# Nanobody variants against an Acinetobacter HipA subdomain protein

The target is the HipA N-terminal subdomain 1 domain-containing protein from Acinetobacter.

Target sequence: MSEQKYHWYLIGYTFNDKSNNGNTRNFSIQLPLETFLPPVSKSKLNELSIIGAEWIQKNDPATQPENLFAISICYLGEMTQSQFNA

Starting nanobody, numbered sequentially along the chain: EVQLLESGGGEVQPGGSLRLSCAASGFTFSDYTMSWYRQAPGKQREWVSTILSKGLIAYAESVKGRFTISRDNAKNTLYLQMSSLRAEDTAVYYCARLGLKLTPNTVRVHIVWGQGTLVTVKP

Every structure and effect described here is computed rather than measured.

## N105L

N105, in the binder's CDR3, makes a backbone hydrogen bond to target Q30. Does N105L improve predicted binding?

No, it makes it worse, and the parent (the best design so far) stays. The variant has no reliable pose. Leucine could make the same backbone bond, so that contact alone does not explain the loss.

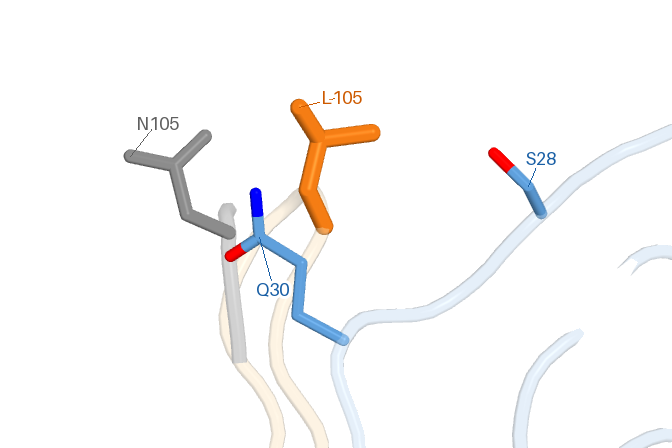
N105L beside target S28 and Q30, with the old side chain gray, the new one orange and target residues blue. The close-ups each come from a single predicted structure, whose polar contacts are dashed; some don't hold up in repeat predictions, and the text doesn't count them.

## T50L/L102I

T50 in CDR2 rests against target I50, and L102 in CDR3 against target W55. If T50L/L102I were made, would predicted binding suffer?

Yes, it would, and the parent is kept. The complex cannot be modelled with confidence. Either side chain may fit poorly in its new shape, but their effects cannot be separated.

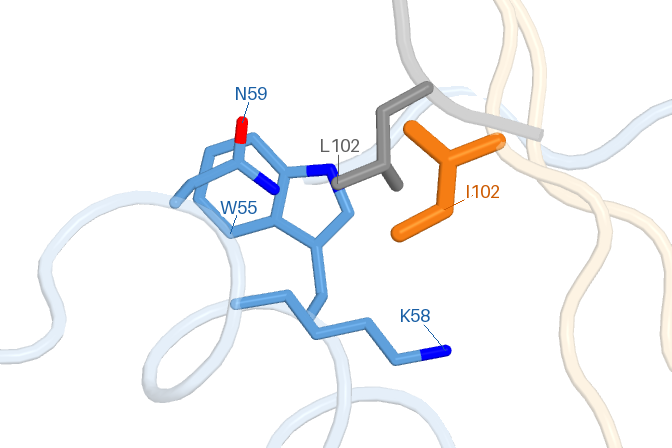
L102I with target W55, K58 and N59.

## T106Q

T106 in CDR3 touches target W8 and P32 and hydrogen-bonds to target Q30. Is T106Q expected to bind more tightly or more loosely than the parent?

Neither; it is predicted to bind about as well, and is not adopted. Glutamine keeps the bond and the contact with target W8, while leaning on Q30 instead of P32, apparently an even trade.

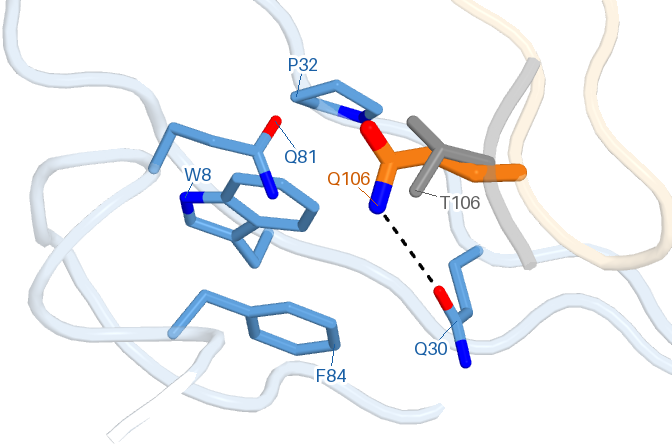
T106Q with target W8, Q30, P32, Q81 and F84.

## A58Y

A58 in CDR2 makes no lasting contact with the target. Does A58Y improve predicted binding?

Yes, by a large margin, and this variant becomes the parent. Tyrosine reaches I50 on a target helix. Its ring probably covers hydrophobic surface that alanine is too short to bury.

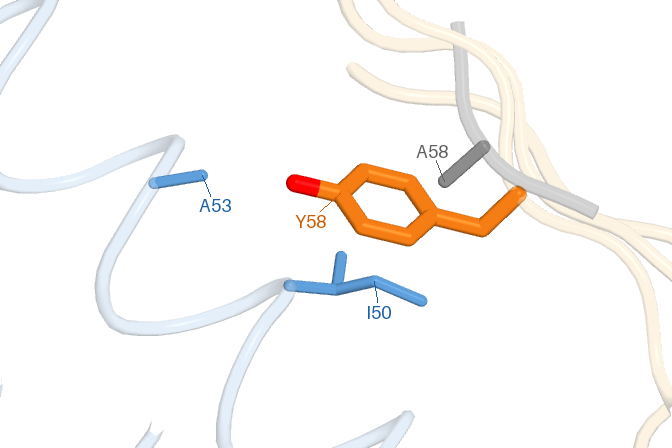
A58Y with target I50 and A53.

## R108T

R108 in CDR3 lies against target Y6 and P32 and hydrogen-bonds to target Q81. Would modelled binding suffer with R108T?

Yes, it would, so arginine stays. Threonine has no consistent contact with the target, probably because its short, branched side chain cannot span the gap.

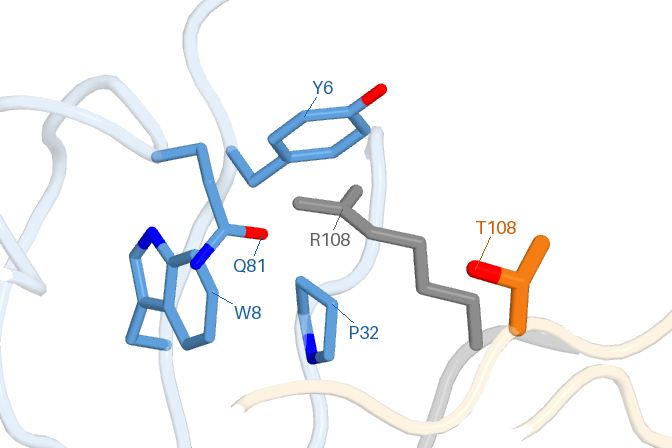
R108T with target Y6, W8, P32 and Q81.

## P104G

P104 in CDR3 has no stable partner on the target. Is P104G predicted to bind more tightly or more loosely?

Far more tightly, by the prediction, and it is carried forward. G104 makes a backbone hydrogen bond to target W55. Replacing proline frees a backbone NH and removes the ring's constraint, which likely lets the loop settle against the target.

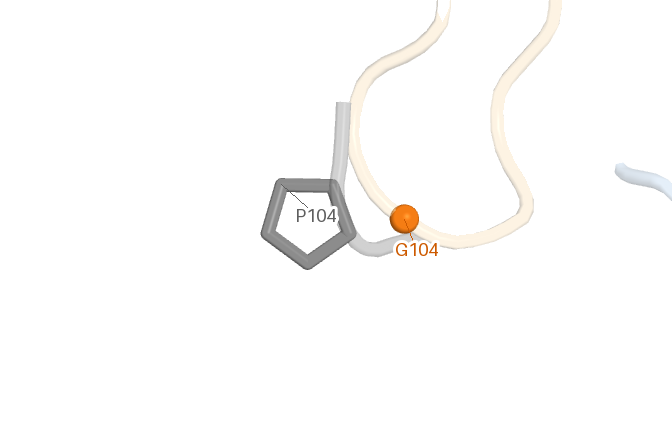
P104G in close-up, with no target residues drawn.

## K54L/G104L

K54 in CDR2 leans on target Q57 and hydrogen-bonds to the backbone of target P61, while binder G104 bonds to target W55. Does K54L/G104L improve predicted binding?

No, it makes it far worse, and the parent stands. No dependable pose emerges. Leucine cannot make lysine's side-chain bond, and it may crowd the loop at 104, but either mutation could be responsible.

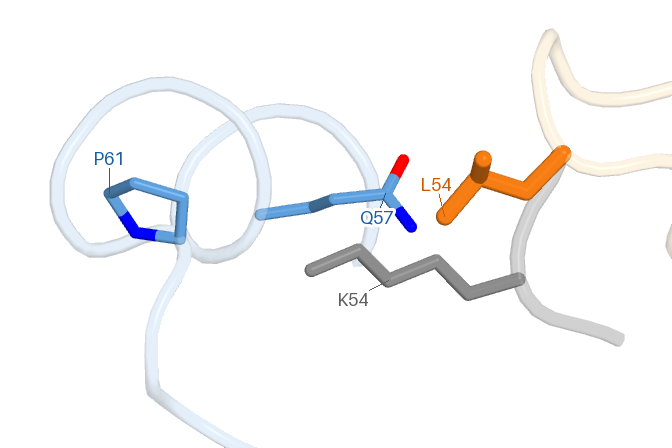
K54L with target Q57 and P61.

## L102Y/R108Q

In CDR3, L102 now touches target W55 and K58, while R108 touches target P32 and bonds to target Q81. If L102Y/R108Q were made, would predicted binding suffer?

No, it would actually improve, and both mutations join the parent. Y102 keeps leucine's partners, whereas Q108 only grazes target Y6, P32 and Q81. Elsewhere, binder D31 and N105 gain hydrogen bonds to target K58 and S28 respectively, binder Y37 meets target E47, and binder T106 leaves target P32. An aromatic ring may suit the tryptophan and lysine surface, but neither mutation can be credited alone.

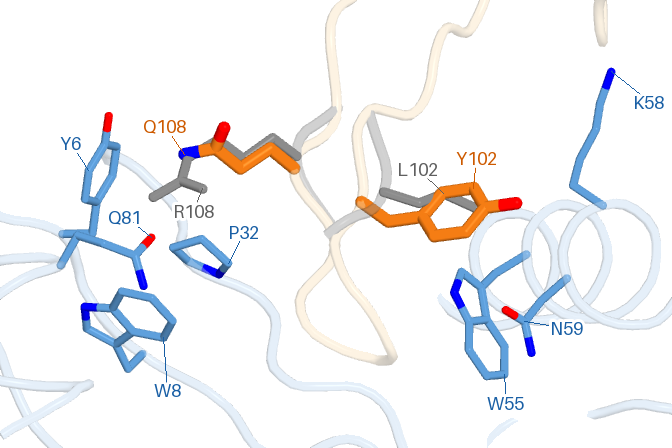
L102Y/R108Q with target Y6, W8, P32, W55, K58, N59 and Q81.

## L56V

L56 in CDR2 just brushes target Q57 and P65. Would L56V tighten or loosen modelled binding?

Neither; it stays about level, and leucine is kept. Valine retains a faint contact with target Q57, suggesting that this peripheral side chain can be shortened at little cost.

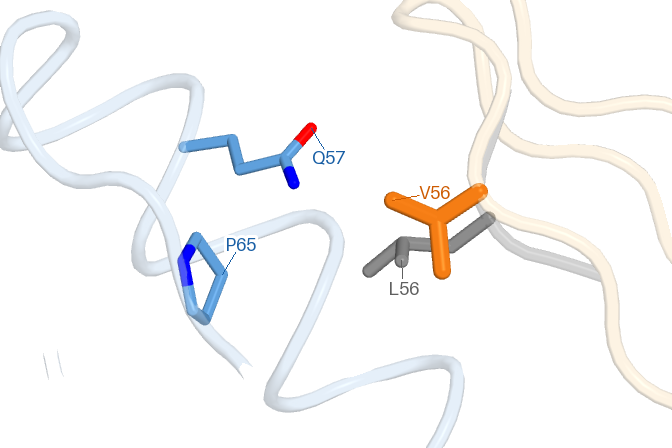
L56V with target Q57 and P65.

## L52V

L52 in CDR2 sits against target A53. Does L52V improve predicted binding?

No, it is roughly neutral, and the parent is unchanged. Valine still covers target A53, which may be all this position needs. Binder Y58 gains contacts with target S49 and L68, while binder Y37 and T106 lose their packing against target E47 and Q30.

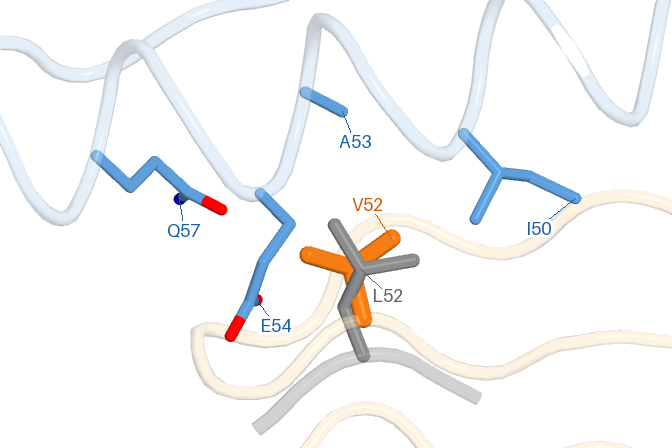
L52V with target I50, A53, E54 and Q57.

## Y102G

Y102 in CDR3 lies against target W55 and K58. Would computed binding suffer with Y102G?

Yes, it would, so tyrosine stays. Glycine hardly reaches target W55, and binder D31, G104 and N105 lose their hydrogen bonds to target K58, W55 and S28. The large side chain seems both to cover the target and to brace neighboring contacts.

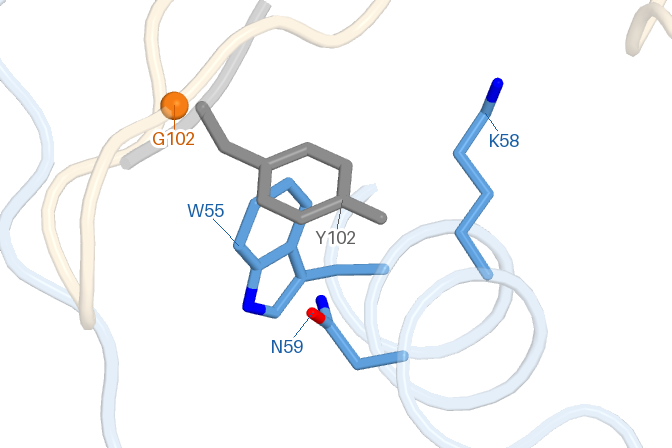
Y102G with target W55, K58 and N59.

## T106S

T106 in CDR3 now presses against target W8 and Q30 and hydrogen-bonds to the latter. Is T106S expected to bind more tightly or more loosely?

More loosely, in the prediction, and threonine remains. Serine keeps the bond but loses the packing, and new bonds from binder Y102 to the backbone of target K58 and N59 do not compensate. Since glutamine keeps contact with target W8 and is tolerated, that packing probably matters.

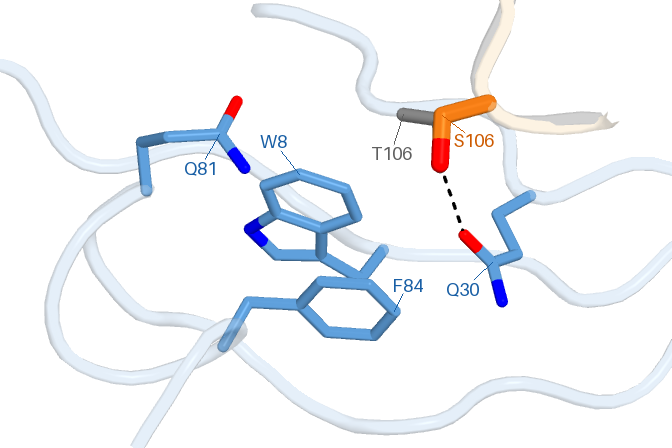
T106S with target W8, Q30, Q81 and F84.

## T33Y/V107H

T33 in CDR1 hydrogen-bonds to target E54. V107 in CDR3 nestles against target I29 and W55 and pairs backbone to backbone with target Q30. Does T33Y/V107H improve predicted binding?

No, it makes it much worse, and the parent is retained. The binder cannot be placed reliably. A larger, polar histidine may fit badly in valine's hydrophobic site, though this pair alone cannot assign the loss.

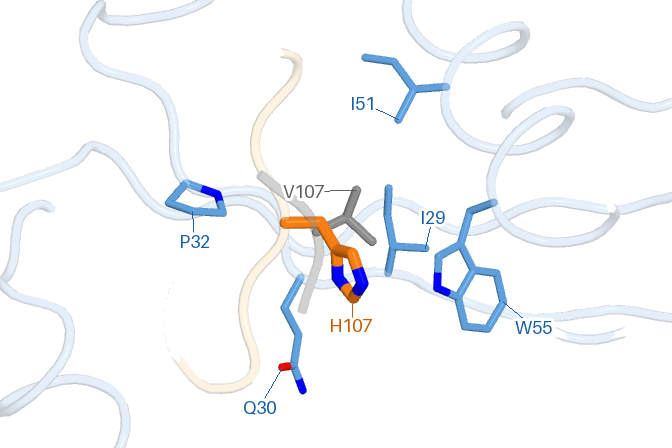
V107H laid onto the parent's pose, with target I29, Q30, P32, I51 and W55.

## V109T

V109 in CDR3 contacts target I51. If V109T were made, would predicted binding suffer?

No, it would hold steady, though valine is kept. Threonine still meets target I51, while binder T106 loses its packing on target Q30. The shared branched shape seems more important here than the added hydroxyl.

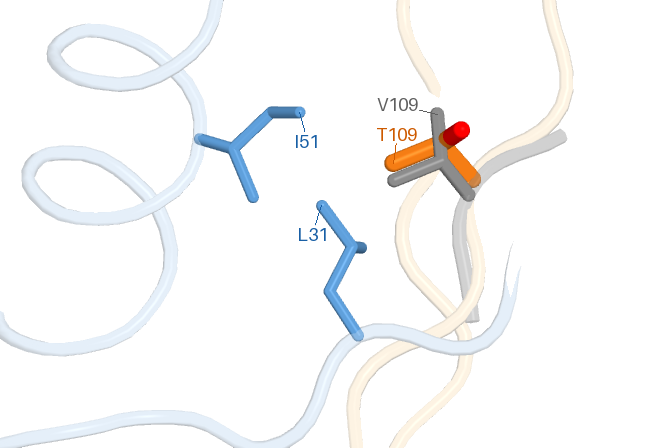
V109T with target L31 and I51.

## S53D/L56G

In CDR2, S53 lightly touches target E54 and K58, and L56 skims target Q57 and P65. Is S53D/L56G predicted to bind more tightly or more loosely?

Far more loosely, as modelled, and it is set aside. D53 gains a salt bridge with target K58 and a hydrogen bond to target Q57, but sits near the negative charge of target E54. G56 has no lasting contact, and binder D31 and L52 lose target K58 and A53. Charge repulsion, a floppier loop or both may outweigh the new bonds.

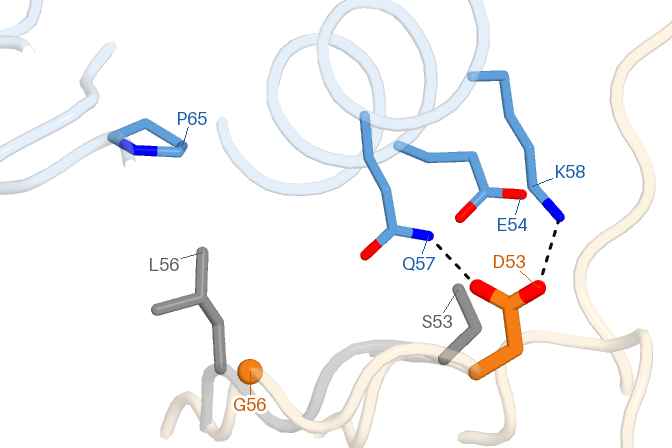
S53D/L56G with target E54, Q57, K58 and P65.

## T33Y

T33 in CDR1 makes a hydrogen bond to target E54. Does T33Y alone improve predicted binding?

No, it is about neutral, and threonine stays. Tyrosine trades the bond for packing against target I50 and E54, and the backbone of binder S53 gains a bond to that glutamate. This tolerance points to V107H as the likely source of the loss in T33Y/V107H.

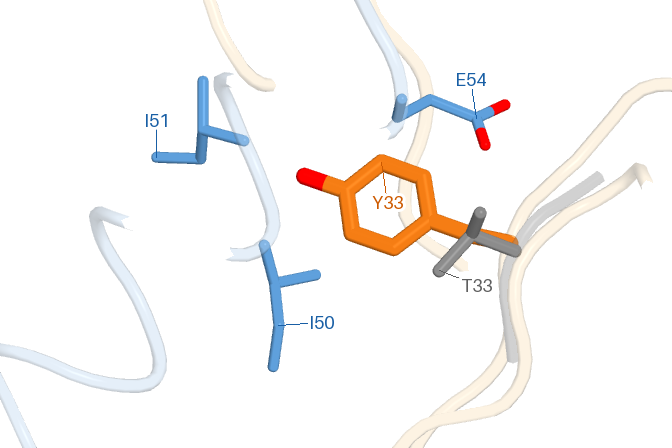
T33Y with target I50, I51 and E54.

## L52K/K54G

In CDR2, L52 covers target A53, and K54 contacts target Q57 and P61. Would modelled binding suffer with L52K/K54G?

Yes, severely, so the parent stays. K52 forms a salt bridge with target E54 and a hydrogen bond to target Q57 in place of leucine's packing. G54 loses both partners, and binder D31 loses target K58. Exposed polar bonds probably repay too little of what is lost, though each mutation's share is unknown.

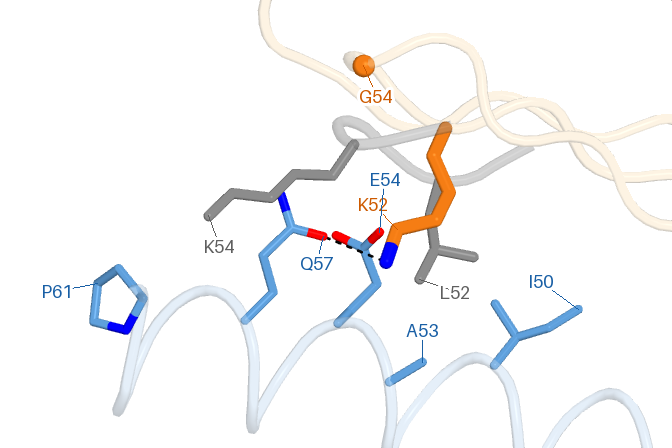
L52K/K54G with target I50, A53, E54, Q57 and P61.

## N105W

N105 in CDR3 now hydrogen-bonds to the target backbone at S28 and Q30 and rests on target I29 and W55. Would N105W tighten or loosen predicted binding?

It would loosen it, and asparagine is kept. Tryptophan retains only the backbone pairing with target Q30, and binder K54 and Y102 lose target P61 and K58. Together with N105L, this suggests a site suited to a small polar side chain.

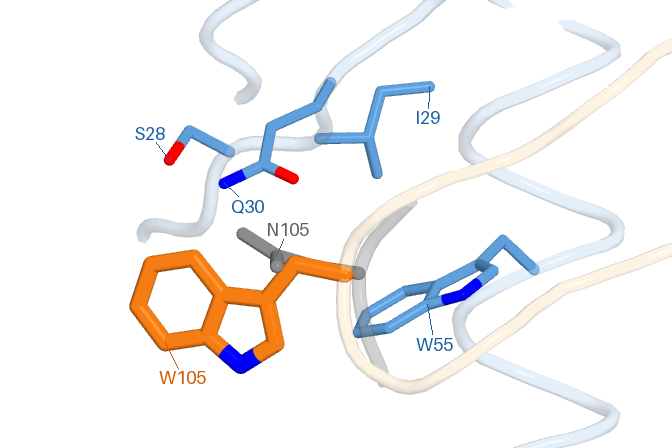
N105W with target S28, I29, Q30 and W55.

## L100P

L100 in CDR3 lies against target E54 and W55. Does L100P improve predicted binding?

No, it makes it far worse, and leucine stays. Proline keeps target E54 but loses W55, and binder W47, K54 and T106 each lose a packing contact, though T106 regains target P32. Proline probably both uncovers the tryptophan and distorts the loop.

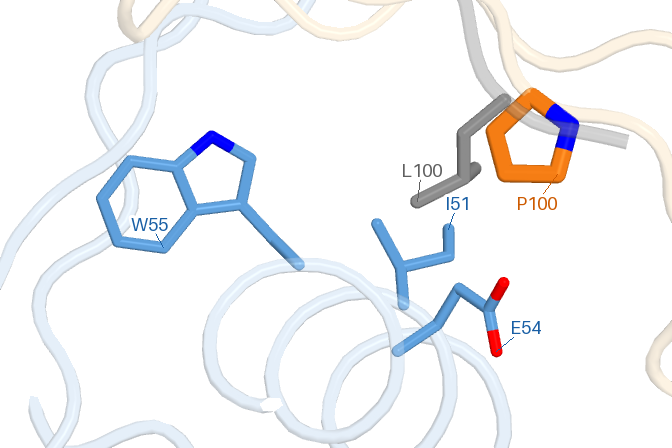
L100P with target I51, E54 and W55.

## A58Y/L102Y/P104G/R108Q

The best design overall carries these four mutations and is predicted to bind far better than the start, with a confidently modelled interface.

Final sequence: EVQLLESGGGEVQPGGSLRLSCAASGFTFSDYTMSWYRQAPGKQREWVSTILSKGLIYYAESVKGRFTISRDNAKNTLYLQMSSLRAEDTAVYYCARLGLKYTGNTVQVHIVWGQGTLVTVKP

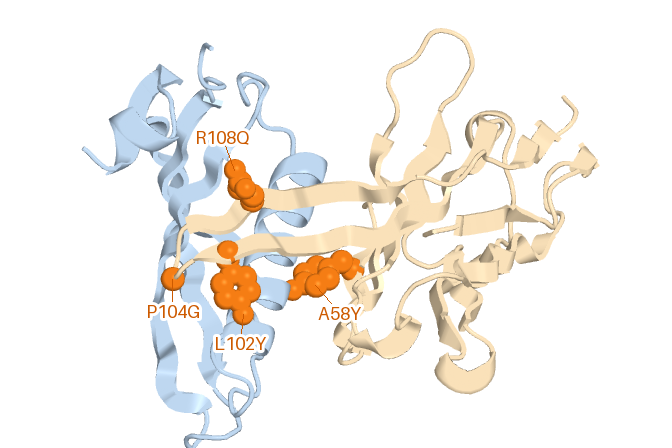
The whole final complex, with the target pale blue, the binder pale orange and side chains that differ from the start as orange spheres.

What does this target want from a binder?

The predictions favor a CDR3 that pairs with the target strand at S28 to Q30 and covers target W55. In the binder, that means leucine at 100, a large side chain such as tyrosine at 102, glycine at 104 and a small polar asparagine at 105. Position 106 needs enough bulk to reach target W8, while compact branched residues suit 107 and 109.

Along the target helix, the predictions favor tyrosine at binder position 58, which joins binder W47 and T50 around target I50, with a hydrophobic residue at 52 and lysine retained at 54. Binder positions 33, 56 and 109 tolerate some change.

They disfavor proline at 100 or 104, glycine at 102, bulky hydrophobic residues at 105, serine at 106, threonine at 108 and probably histidine at 107. Both variants that combine a new charge with a glycine in CDR2 fare far worse despite gaining salt bridges, so the predictions favor preserving close packing there.